This is an EF-hand domain-containing protein from the flatworm Macrostomum lignano, possibly one domain of it.

Target sequence: MGKSSSKLSSKESRFLMEVYSLTDEQLDEVYRDFRARAGKKNYLDFEDFRALYSGSRFEHDVSDQLAVFRALADSERLTLAGYVRLCQLSQSAGSGPDPERLRVLFSVMDEDQSGTISEDEFCRFLANFVDDETTMQNFFARADEDKSKLIYFHEFAKFCRKHRRAFRLMCAYVFPQVR

Starting binder, 65 residues: MDEEFKKRFSEFFKLLNSALNEIEEMLKSGEGKNSKKFKKFIKKVEEILDEMFEELEKEMNEPKN

Predicted structure:
Amino acid sequence: MGKSSSKLSSKESRFLMEVYSLTDEQLDEVYRDFRARAGKKNYLDFEDFRALYSGSRFEHDVSDQLAVFRALADSERLTLAGYVRLCQLSQSAGSGPDPERLRVLFSVMDEDQSGTISEDEFCRFLANFVDDETTMQNFFARADEDKSKLIYFHEFAKFCRKHRRAFRLMCAYVFPQVR
Amino acid sequence: MDEEFKKRFSEFFKLLNSALNEIEEMLKSGEGKNSKKFKKFIKKVEEILDEMFEELEKEMNEPKN
Repeated sequence: MGKSSSKLSSKESRFLMEVYSLTDEQLDEVYRDFRARAGKKNYLDFEDFRALYSGSRFEHDVSDQLAVFRALADSERLTLAGYVRLCQLSQSAGSGPDPERLRVLFSVMDEDQSGTISEDEFCRFLANFVDDETTMQNFFARADEDKSKLIYFHEFAKFCRKHRRAFRLMCAYVFPQVR
Repeated sequence: MDEEFKKRFSEFFKLLNSALNEIEEMLKSGEGKNSKKFKKFIKKVEEILDEMFEELEKEMNEPKN
């Protein structure tokens, strides 16, 4: 008889399908891709995660990739649940900024996890795809509505909702292209 | 890395910044948000930004070589 070497439990499968609104086929595809990347250990470490960016048009800052990884991983291990979430975050399109992508993008910029984004953090992030420092500084000033020199999450979310194309381009840099 | 792509990516943000600066100057000068001049400027900017965004998005979704 065949072995069940790659099966998900029924309980885990139902949980993932309900939480992330997946069909059986969608979950099966994500699971097989995950298993191919994780191998025997059944999780992705950071090196495995970085491979998802292979062939990207961007030269990613490793700290940005690490921040995305840590936003989704549990104790430096990206489990199937984290990978499913990554796939959902990576394939979102067309609609306004959702809370989950806003939270991840904010956490990538907030390098010291202080709960705010400093001007240095904001400009360091934008420098990956903006070549004009004045432009970066002006965007920071626009997002920092209360002029505190710090961007709080609600200010960041408001800025992204006003500038949806900019939000989508920042997400295109941050998230790897997974299926 | 495609330096032409990166430059166009940067140009999107620079154009958006320039447009926002002009909007602020219009409002400071007393231009109303319902004025013909303001609406014409917004329409023109939105069309250009849409075109730039669509080209960038298309290129980001192209298969790897």

Every structure and every binding effect discussed here comes out of a calculation; none was measured at the bench.

## Trial 1: F12Q and K64T

The starting design is our first incumbent. In its helix 1, F12 lies against the target's R165 and L169; in the tail, K64 just grazes the target's G55. What happens if F12 becomes glutamine and K64 becomes threonine?

Predicted binding is sharply reduced, and the incumbent stays. The model finds no placement it trusts, so there are no new contacts to read. Glutamine probably suits this spot poorly because it swaps a greasy ring for a polar chain beside L169.

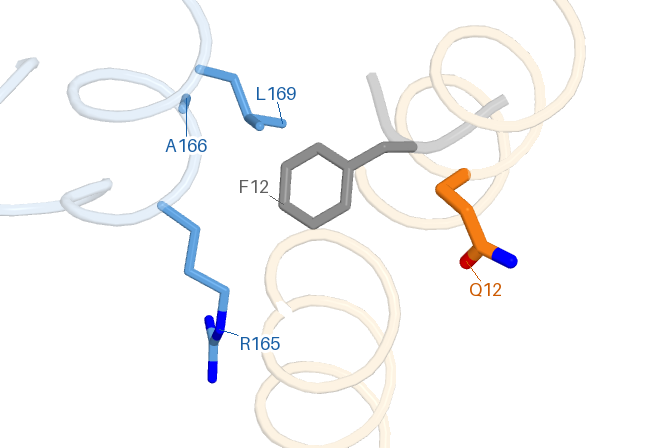
F12Q laid onto the incumbent's pose, with the old side chain gray, the new one orange and the target's R165, A166 and L169 blue. Dashes in these pictures mark polar contacts in a single prediction; the text counts only contacts that most of the models share.

## Trial 2: F13W, N17E and F53L

F13, on helix 1, sits among the target's F129, V130, F139, A166 and L169. One turn on, N17 hydrogen-bonds to N138 and touches T135 and F139. On helix 2, F53 covers R165, R168 and L169. Can a larger ring at 13, a charge at 17 and a slimmer side chain at 53 do better together?

The modelled interface deteriorates, and the edits are dropped. W13 now reaches L126 and M170 but loses F129 and L169. E17 keeps N138 and adds a hydrogen bond to T135, while L53 holds all three of its partners. Tryptophan's extra size may be the trouble, though the trial doesn't isolate it.

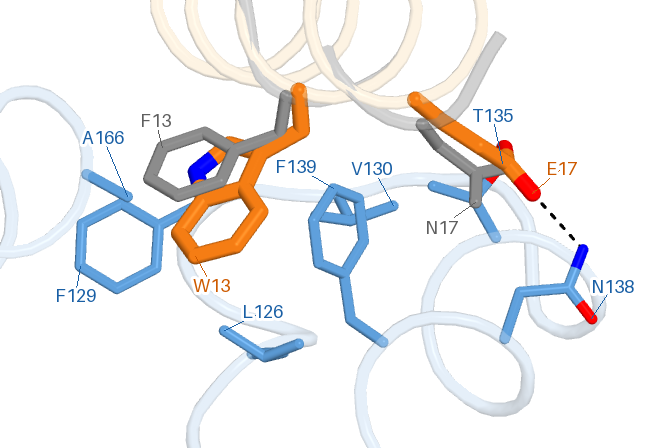
F13W and N17E beside the target's L126, F129, V130, T135, N138, F139 and A166.

## Trial 3: S10V, L49Y and E57D

S10 is a small residue on helix 1 whose side chain hydrogen-bonds to the target's D131, both side chain and backbone, while touching V130. On helix 2, L49 rests on R165 and E57 forms a salt bridge with R168. Would valine, tyrosine and a shorter acid serve as well?

No: the design is predicted to bind far more weakly, without a dependable pose, and the incumbent remains. Valine has no polar group to offer D131, which may explain part of the loss; the other two edits could share the blame.

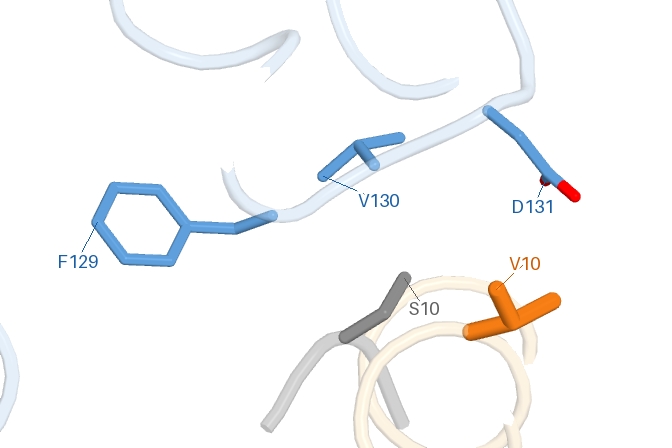
S10V near the target's F129, V130 and D131.

## Trial 4: F5H, E24R and E46K

Near the start of helix 1, F5 packs against the target's R57 and F58. E24, at the far end of that helix, pairs with R142, and E46 on helix 2 pairs with R165. What if both acids turn basic and F5 becomes histidine?

Predicted binding is greatly reduced. The model cannot settle the complex, and nothing is carried forward. The likely reason is charge: R24 and K46 would set positive groups against the target's own arginines.

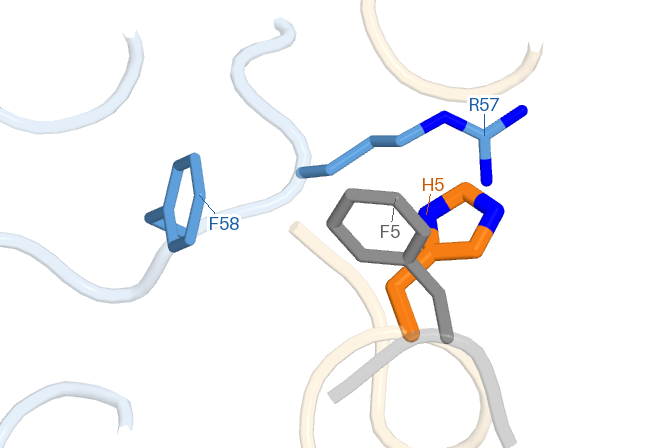
F5H laid onto the incumbent's pose, beside the target's R57 and F58.

## Trial 5: L16F and E24Y

L16, midway along helix 1, touches the target's F139, and E24 still holds its salt bridge with R142. Is there room for a ring at 16, and can tyrosine stand in for the acid at 24?

The modelled interface deteriorates badly, again with no reliable pose, so the incumbent stands. Tyrosine carries no negative charge for R142, and phenylalanine is bulkier than leucine. Either could matter; the trial can't say which.

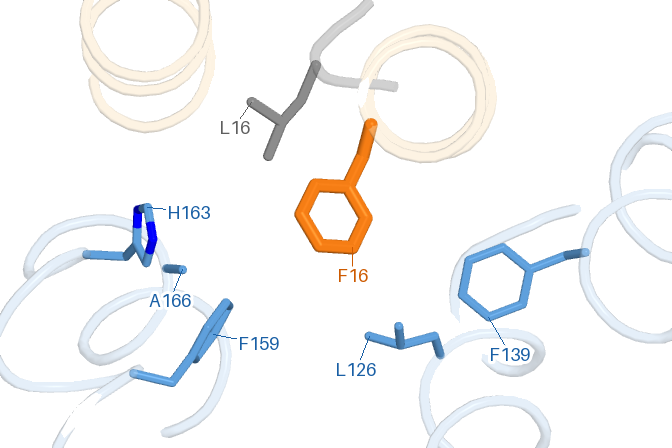
L16F near the target's L126, F139, F159, H163 and A166.

## Trial 6: S10N and E46D

Back to S10, with its hydrogen bonds to the target's D131 and its contact with V130, and to E46, paired with R165. Asparagine is still polar and aspartate still acidic. Are these gentler edits tolerated?

Together they are not: the design is predicted to bind much more weakly, its pose is uncertain, and both edits are discarded. Asparagine is larger than serine, so size may count at 10 as well as polarity, but E46D is a possible cause too.

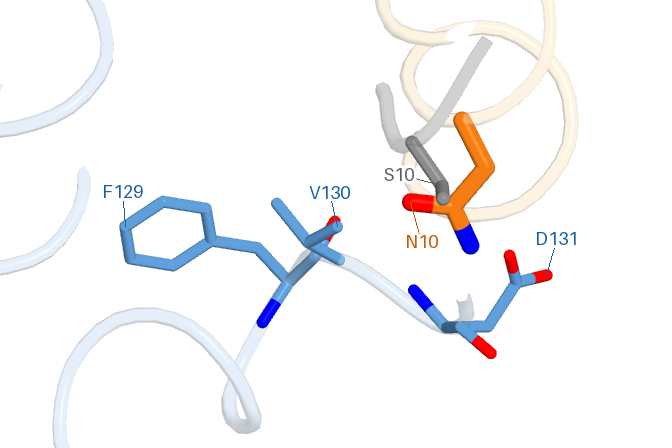
S10N laid onto the incumbent's pose, near the target's F129, V130 and D131.

## Trial 7: E24D, F53L and N61S

E24 pairs with the target's R142, F53 covers R165, R168 and L169, and N61, near the end of helix 2, only grazes Q177. What do a shorter acid, a slimmer greasy residue and a smaller polar one do?

Here predicted binding is improved, and all three edits enter the incumbent. D24 keeps the salt bridge, L53 keeps every partner, and S61 still just grazes Q177. Elsewhere, L20's backbone gains a hydrogen bond to R142 and M60 meets F58, while E46 loses its salt bridge with R165. The replacements keep the charge at 24 and the greasiness at 53, which probably explains why they are tolerated; the contacts don't show which edit helps.

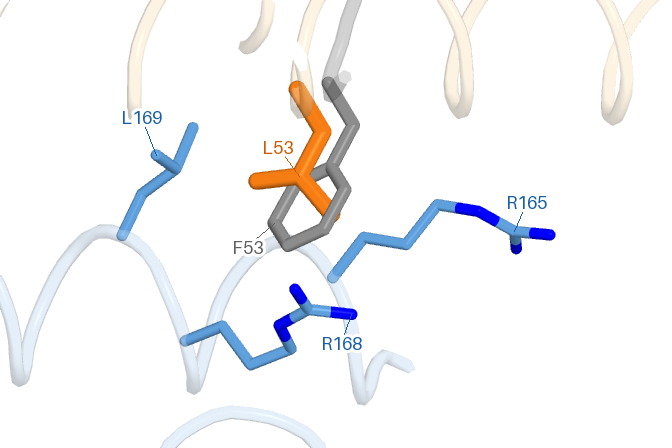
F53L against the target's R165, R168 and L169.

## Trial 8: F12Y and E59N

F12 lies on the target's R165 and L169. E59, on helix 2, hydrogen-bonds to R57 through its backbone. Can position 12 take a ring with a hydroxyl, and does the side chain at 59 matter?

Predicted binding is unchanged, so the incumbent is kept. Y12 holds R165 and L169 and also touches A166; N59 keeps its backbone hydrogen bond. The aromatic ring, preserved in tyrosine, is probably what position 12 needs.

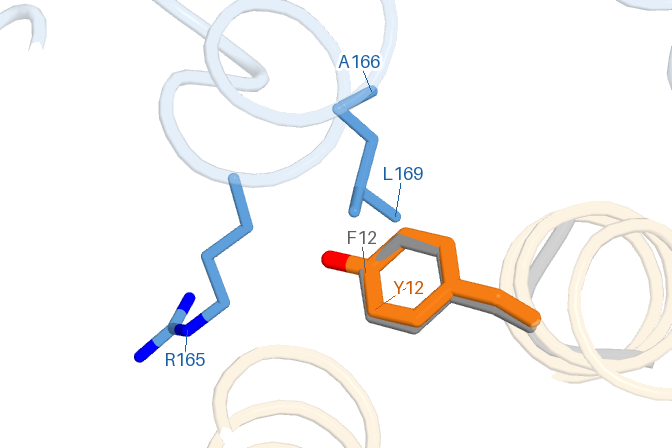
F12Y over the target's R165, A166 and L169.

## Trial 9: F13D, L20A and L53E

F13 is surrounded by the target's F129, V130, F139, A166, L169 and M170. L20, further along helix 1, touches R142 and H163, and L53 covers R165, R168 and L169. How much of this greasy surface can be given up?

Not this much, it seems. The interface is predicted to be far weaker, with no pose to rely on, and the incumbent holds. Aspartate would put a charge into the greasy pocket around F13, a likely cause, though the other edits also remove greasy surface.

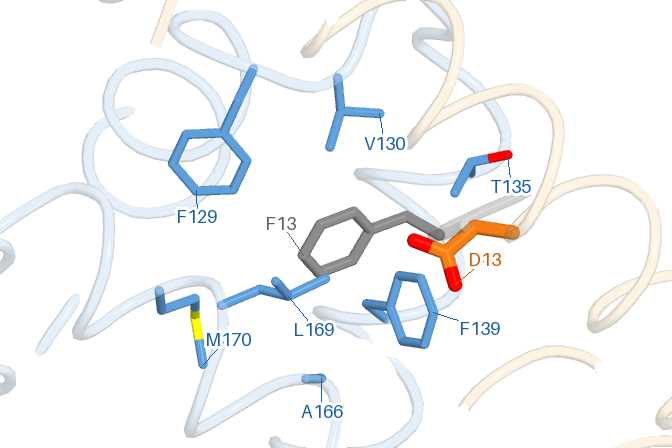
F13D laid onto the incumbent's pose, among the target's F129, V130, T135, F139, A166, L169 and M170.

## Trial 10: S10W and E59N

S10 again offers its hydrogen bonds to the target's D131 and its touch on V130, and E59 its backbone hydrogen bond to R57. What if the small serine becomes the largest side chain of all?

Predicted binding is reduced drastically, and the edits go no further. The binder shifts on the target: W10 only brushes F129, N59 loses its steady contact, and K14 and N17 give up some of theirs. Tryptophan is probably too big for this close spot. E59N was tolerated alongside F12Y, which makes it a less likely culprit.

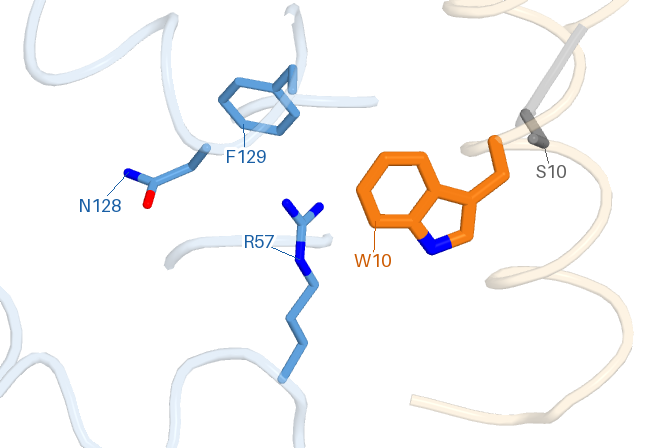
S10W, with the old binder laid onto the new pose, near the target's R57, N128 and F129.

## Trial 11: N21P and L53N

N21, on helix 1, hydrogen-bonds to the target's R142; L53 covers R165, R168 and L169. Can proline replace the first and asparagine the second?

The modelled interface deteriorates severely, no trustworthy pose emerges, and the incumbent is untouched. Proline's side chain cannot hydrogen-bond to R142, and asparagine is polar where leucine met L169. Both losses are plausible reasons, and they arrive together.

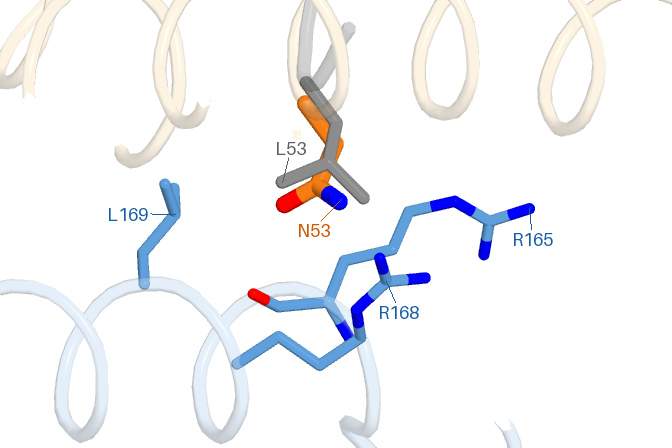
L53N near the target's R165, R168 and L169.

## Trial 12: F9L and M60I

F9, on helix 1, packs on the target's F58, F129 and L169. M60, near the end of helix 2, rests on F58 and A172. Do these spots need a ring and a long flexible chain, or will compact greasy residues do?

The design is predicted to bind more tightly, and both edits join the incumbent. L9 and I60 keep all those partners, and I60's backbone hydrogen-bonds to Q177. M1's backbone gains a hydrogen bond to E59, while K14 trades T135 for V130. Greasy contact, rather than aromaticity, seems to be what position 9 requires.

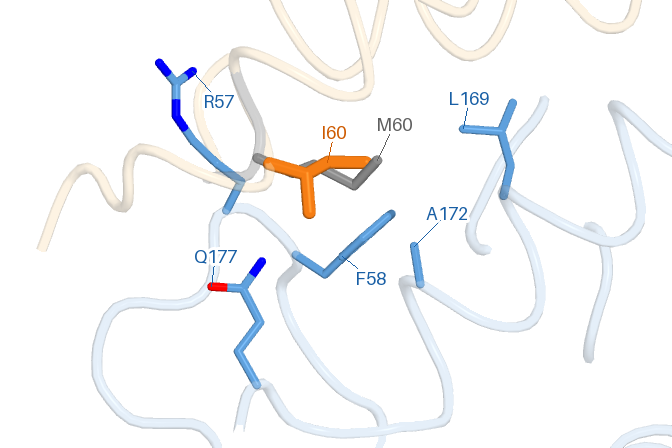
M60I near the target's R57, F58, L169, A172 and Q177.

## Trial 13: K14E, L49M and E57K

K14, on helix 1, pairs with the target's D131 and touches V130 and D132. L49 rests on R165, and E57 pairs with R168. What follows when the charges at 14 and 57 are reversed and L49 becomes methionine?

Predicted binding is reduced, and the incumbent stays. E14 merely skims D132 and T135, K57 finds no steady partner, and M49 still meets R165. K6 moves in to pair with D131, but S10 loses a hydrogen bond there. Like charges now face each other at both edited salt bridges, the probable reason.

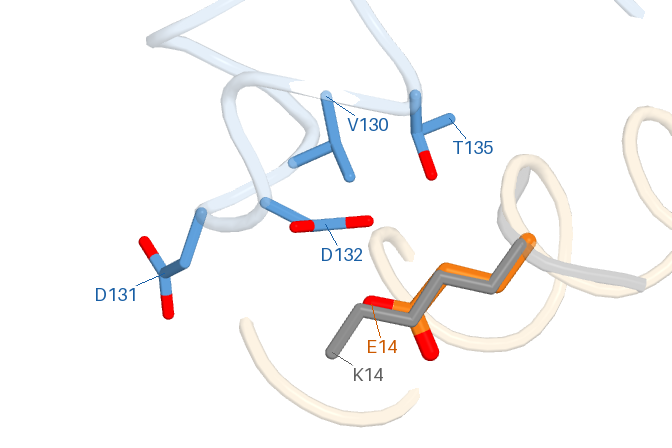
K14E facing the target's V130, D131, D132 and T135.

## Trial 14: S29A, S35T and K64N

S29, late in helix 1, and S35, in the loop after it, have no steady contact with the target. K64, in the tail, touches R57. Does changing any of them register?

Predicted binding is unchanged, so nothing is adopted. A29 and T35 remain without partners, and N64 loses the touch on R57. That contact probably contributes little, as lysine and arginine carry the same charge.

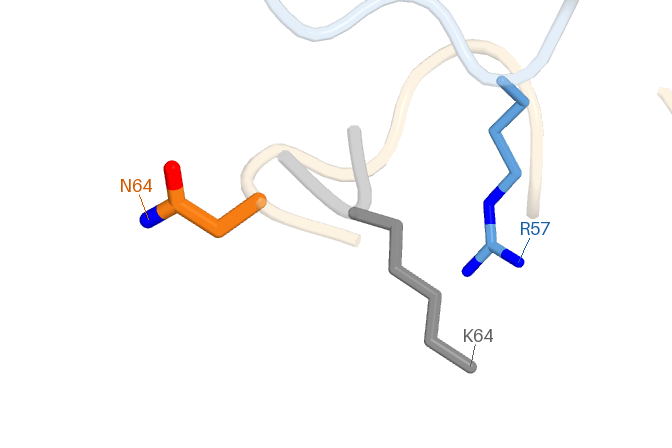
K64N near the target's R57.

## Trial 15: S10N and L20D

S10 returns, its side chain bonded to the target's D131 and its backbone to F129's, with V130 alongside. L20 touches R142 and H163. If asparagine comes back with an acid at 20, do added polar contacts pay?

They don't: the modelled interface deteriorates, and the incumbent is retained. N10 keeps its hydrogen bonds but loses V130. D20 gains a salt bridge with R142 and a hydrogen bond to H163, yet L9 parts from F58. The contacts don't settle the cause; losing greasy surface at 20 may outweigh the new polar contacts.

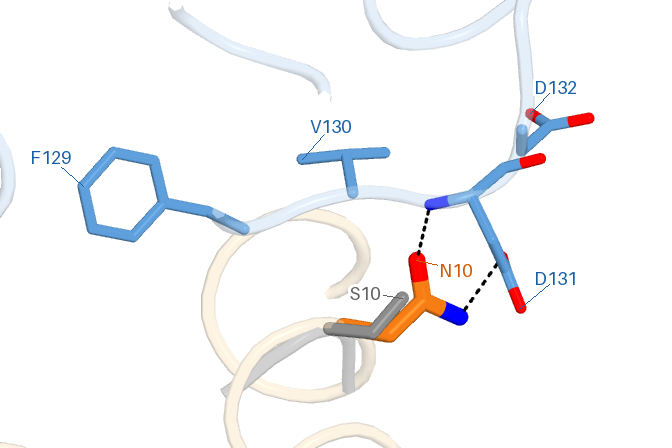
S10N near the target's F129, V130, D131 and D132.

## Trial 16: F13L and N17L

F13 fills its place among the target's F129, V130, F139, A166 and L169, and N17 hydrogen-bonds to N138 while touching T135 and F139. Leucine works at 9 and 53; does it work here?

The design is predicted to bind more weakly, and the incumbent stands. L13 loses A166, L17 touches N138 without a hydrogen bond, and S10 loses its side-chain bonds to D131. Leucine is smaller than phenylalanine and lacks asparagine's polarity, so either edit could be at fault.

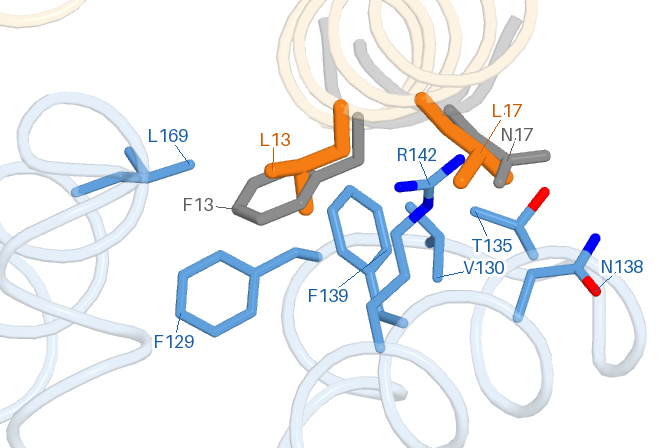
F13L and N17L near the target's F129, V130, T135, N138, F139, R142 and L169.

## What this target wants from a binder

The overall best is the incumbent formed by adding F9L and M60I to E24D, F53L and N61S. It is predicted to bind more tightly than the starting design.

Final binder: MDEEFKKRLSEFFKLLNSALNEIDEMLKSGEGKNSKKFKKFIKKVEEILDEMLEELEKEISEPKN

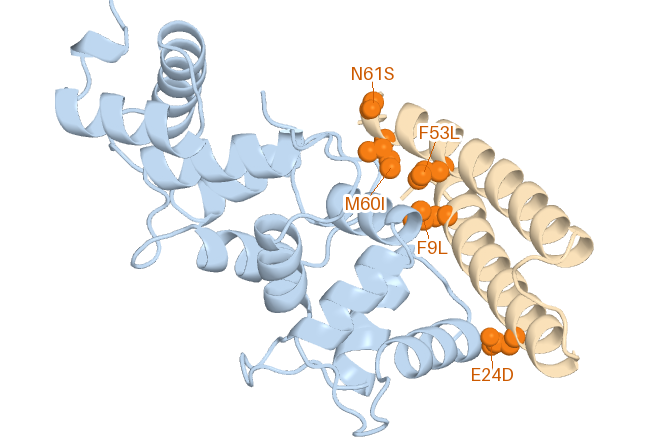
The whole final complex, target pale blue and binder pale orange, with the changed side chains as orange spheres.

The predictions favor a greasy stripe along both helices. Position 13 appears to want phenylalanine: tryptophan, aspartate and leucine all appear in weaker designs, though never alone. Position 12 accepts phenylalanine or tyrosine. Leucine serves at 9 and 53, and isoleucine at 60, while polar or charged replacements at 53 came only in failing combinations.

Around the stripe, charge should oppose charge. An acid at 24 suits the target's R142, one at 57 suits R168, and lysine at 14 suits D131. The salt bridge from E46 to R165 looks less essential, since it is absent from the best design.

Keep position 10 small and polar: valine, asparagine and tryptophan all accompany losses. Avoid reversing the charges at the salt bridges or burying polar groups among the target's greasy residues. Positions 29, 35 and 64 seem freer to vary. Because most edits were tried in company, these are leanings to test, not rules.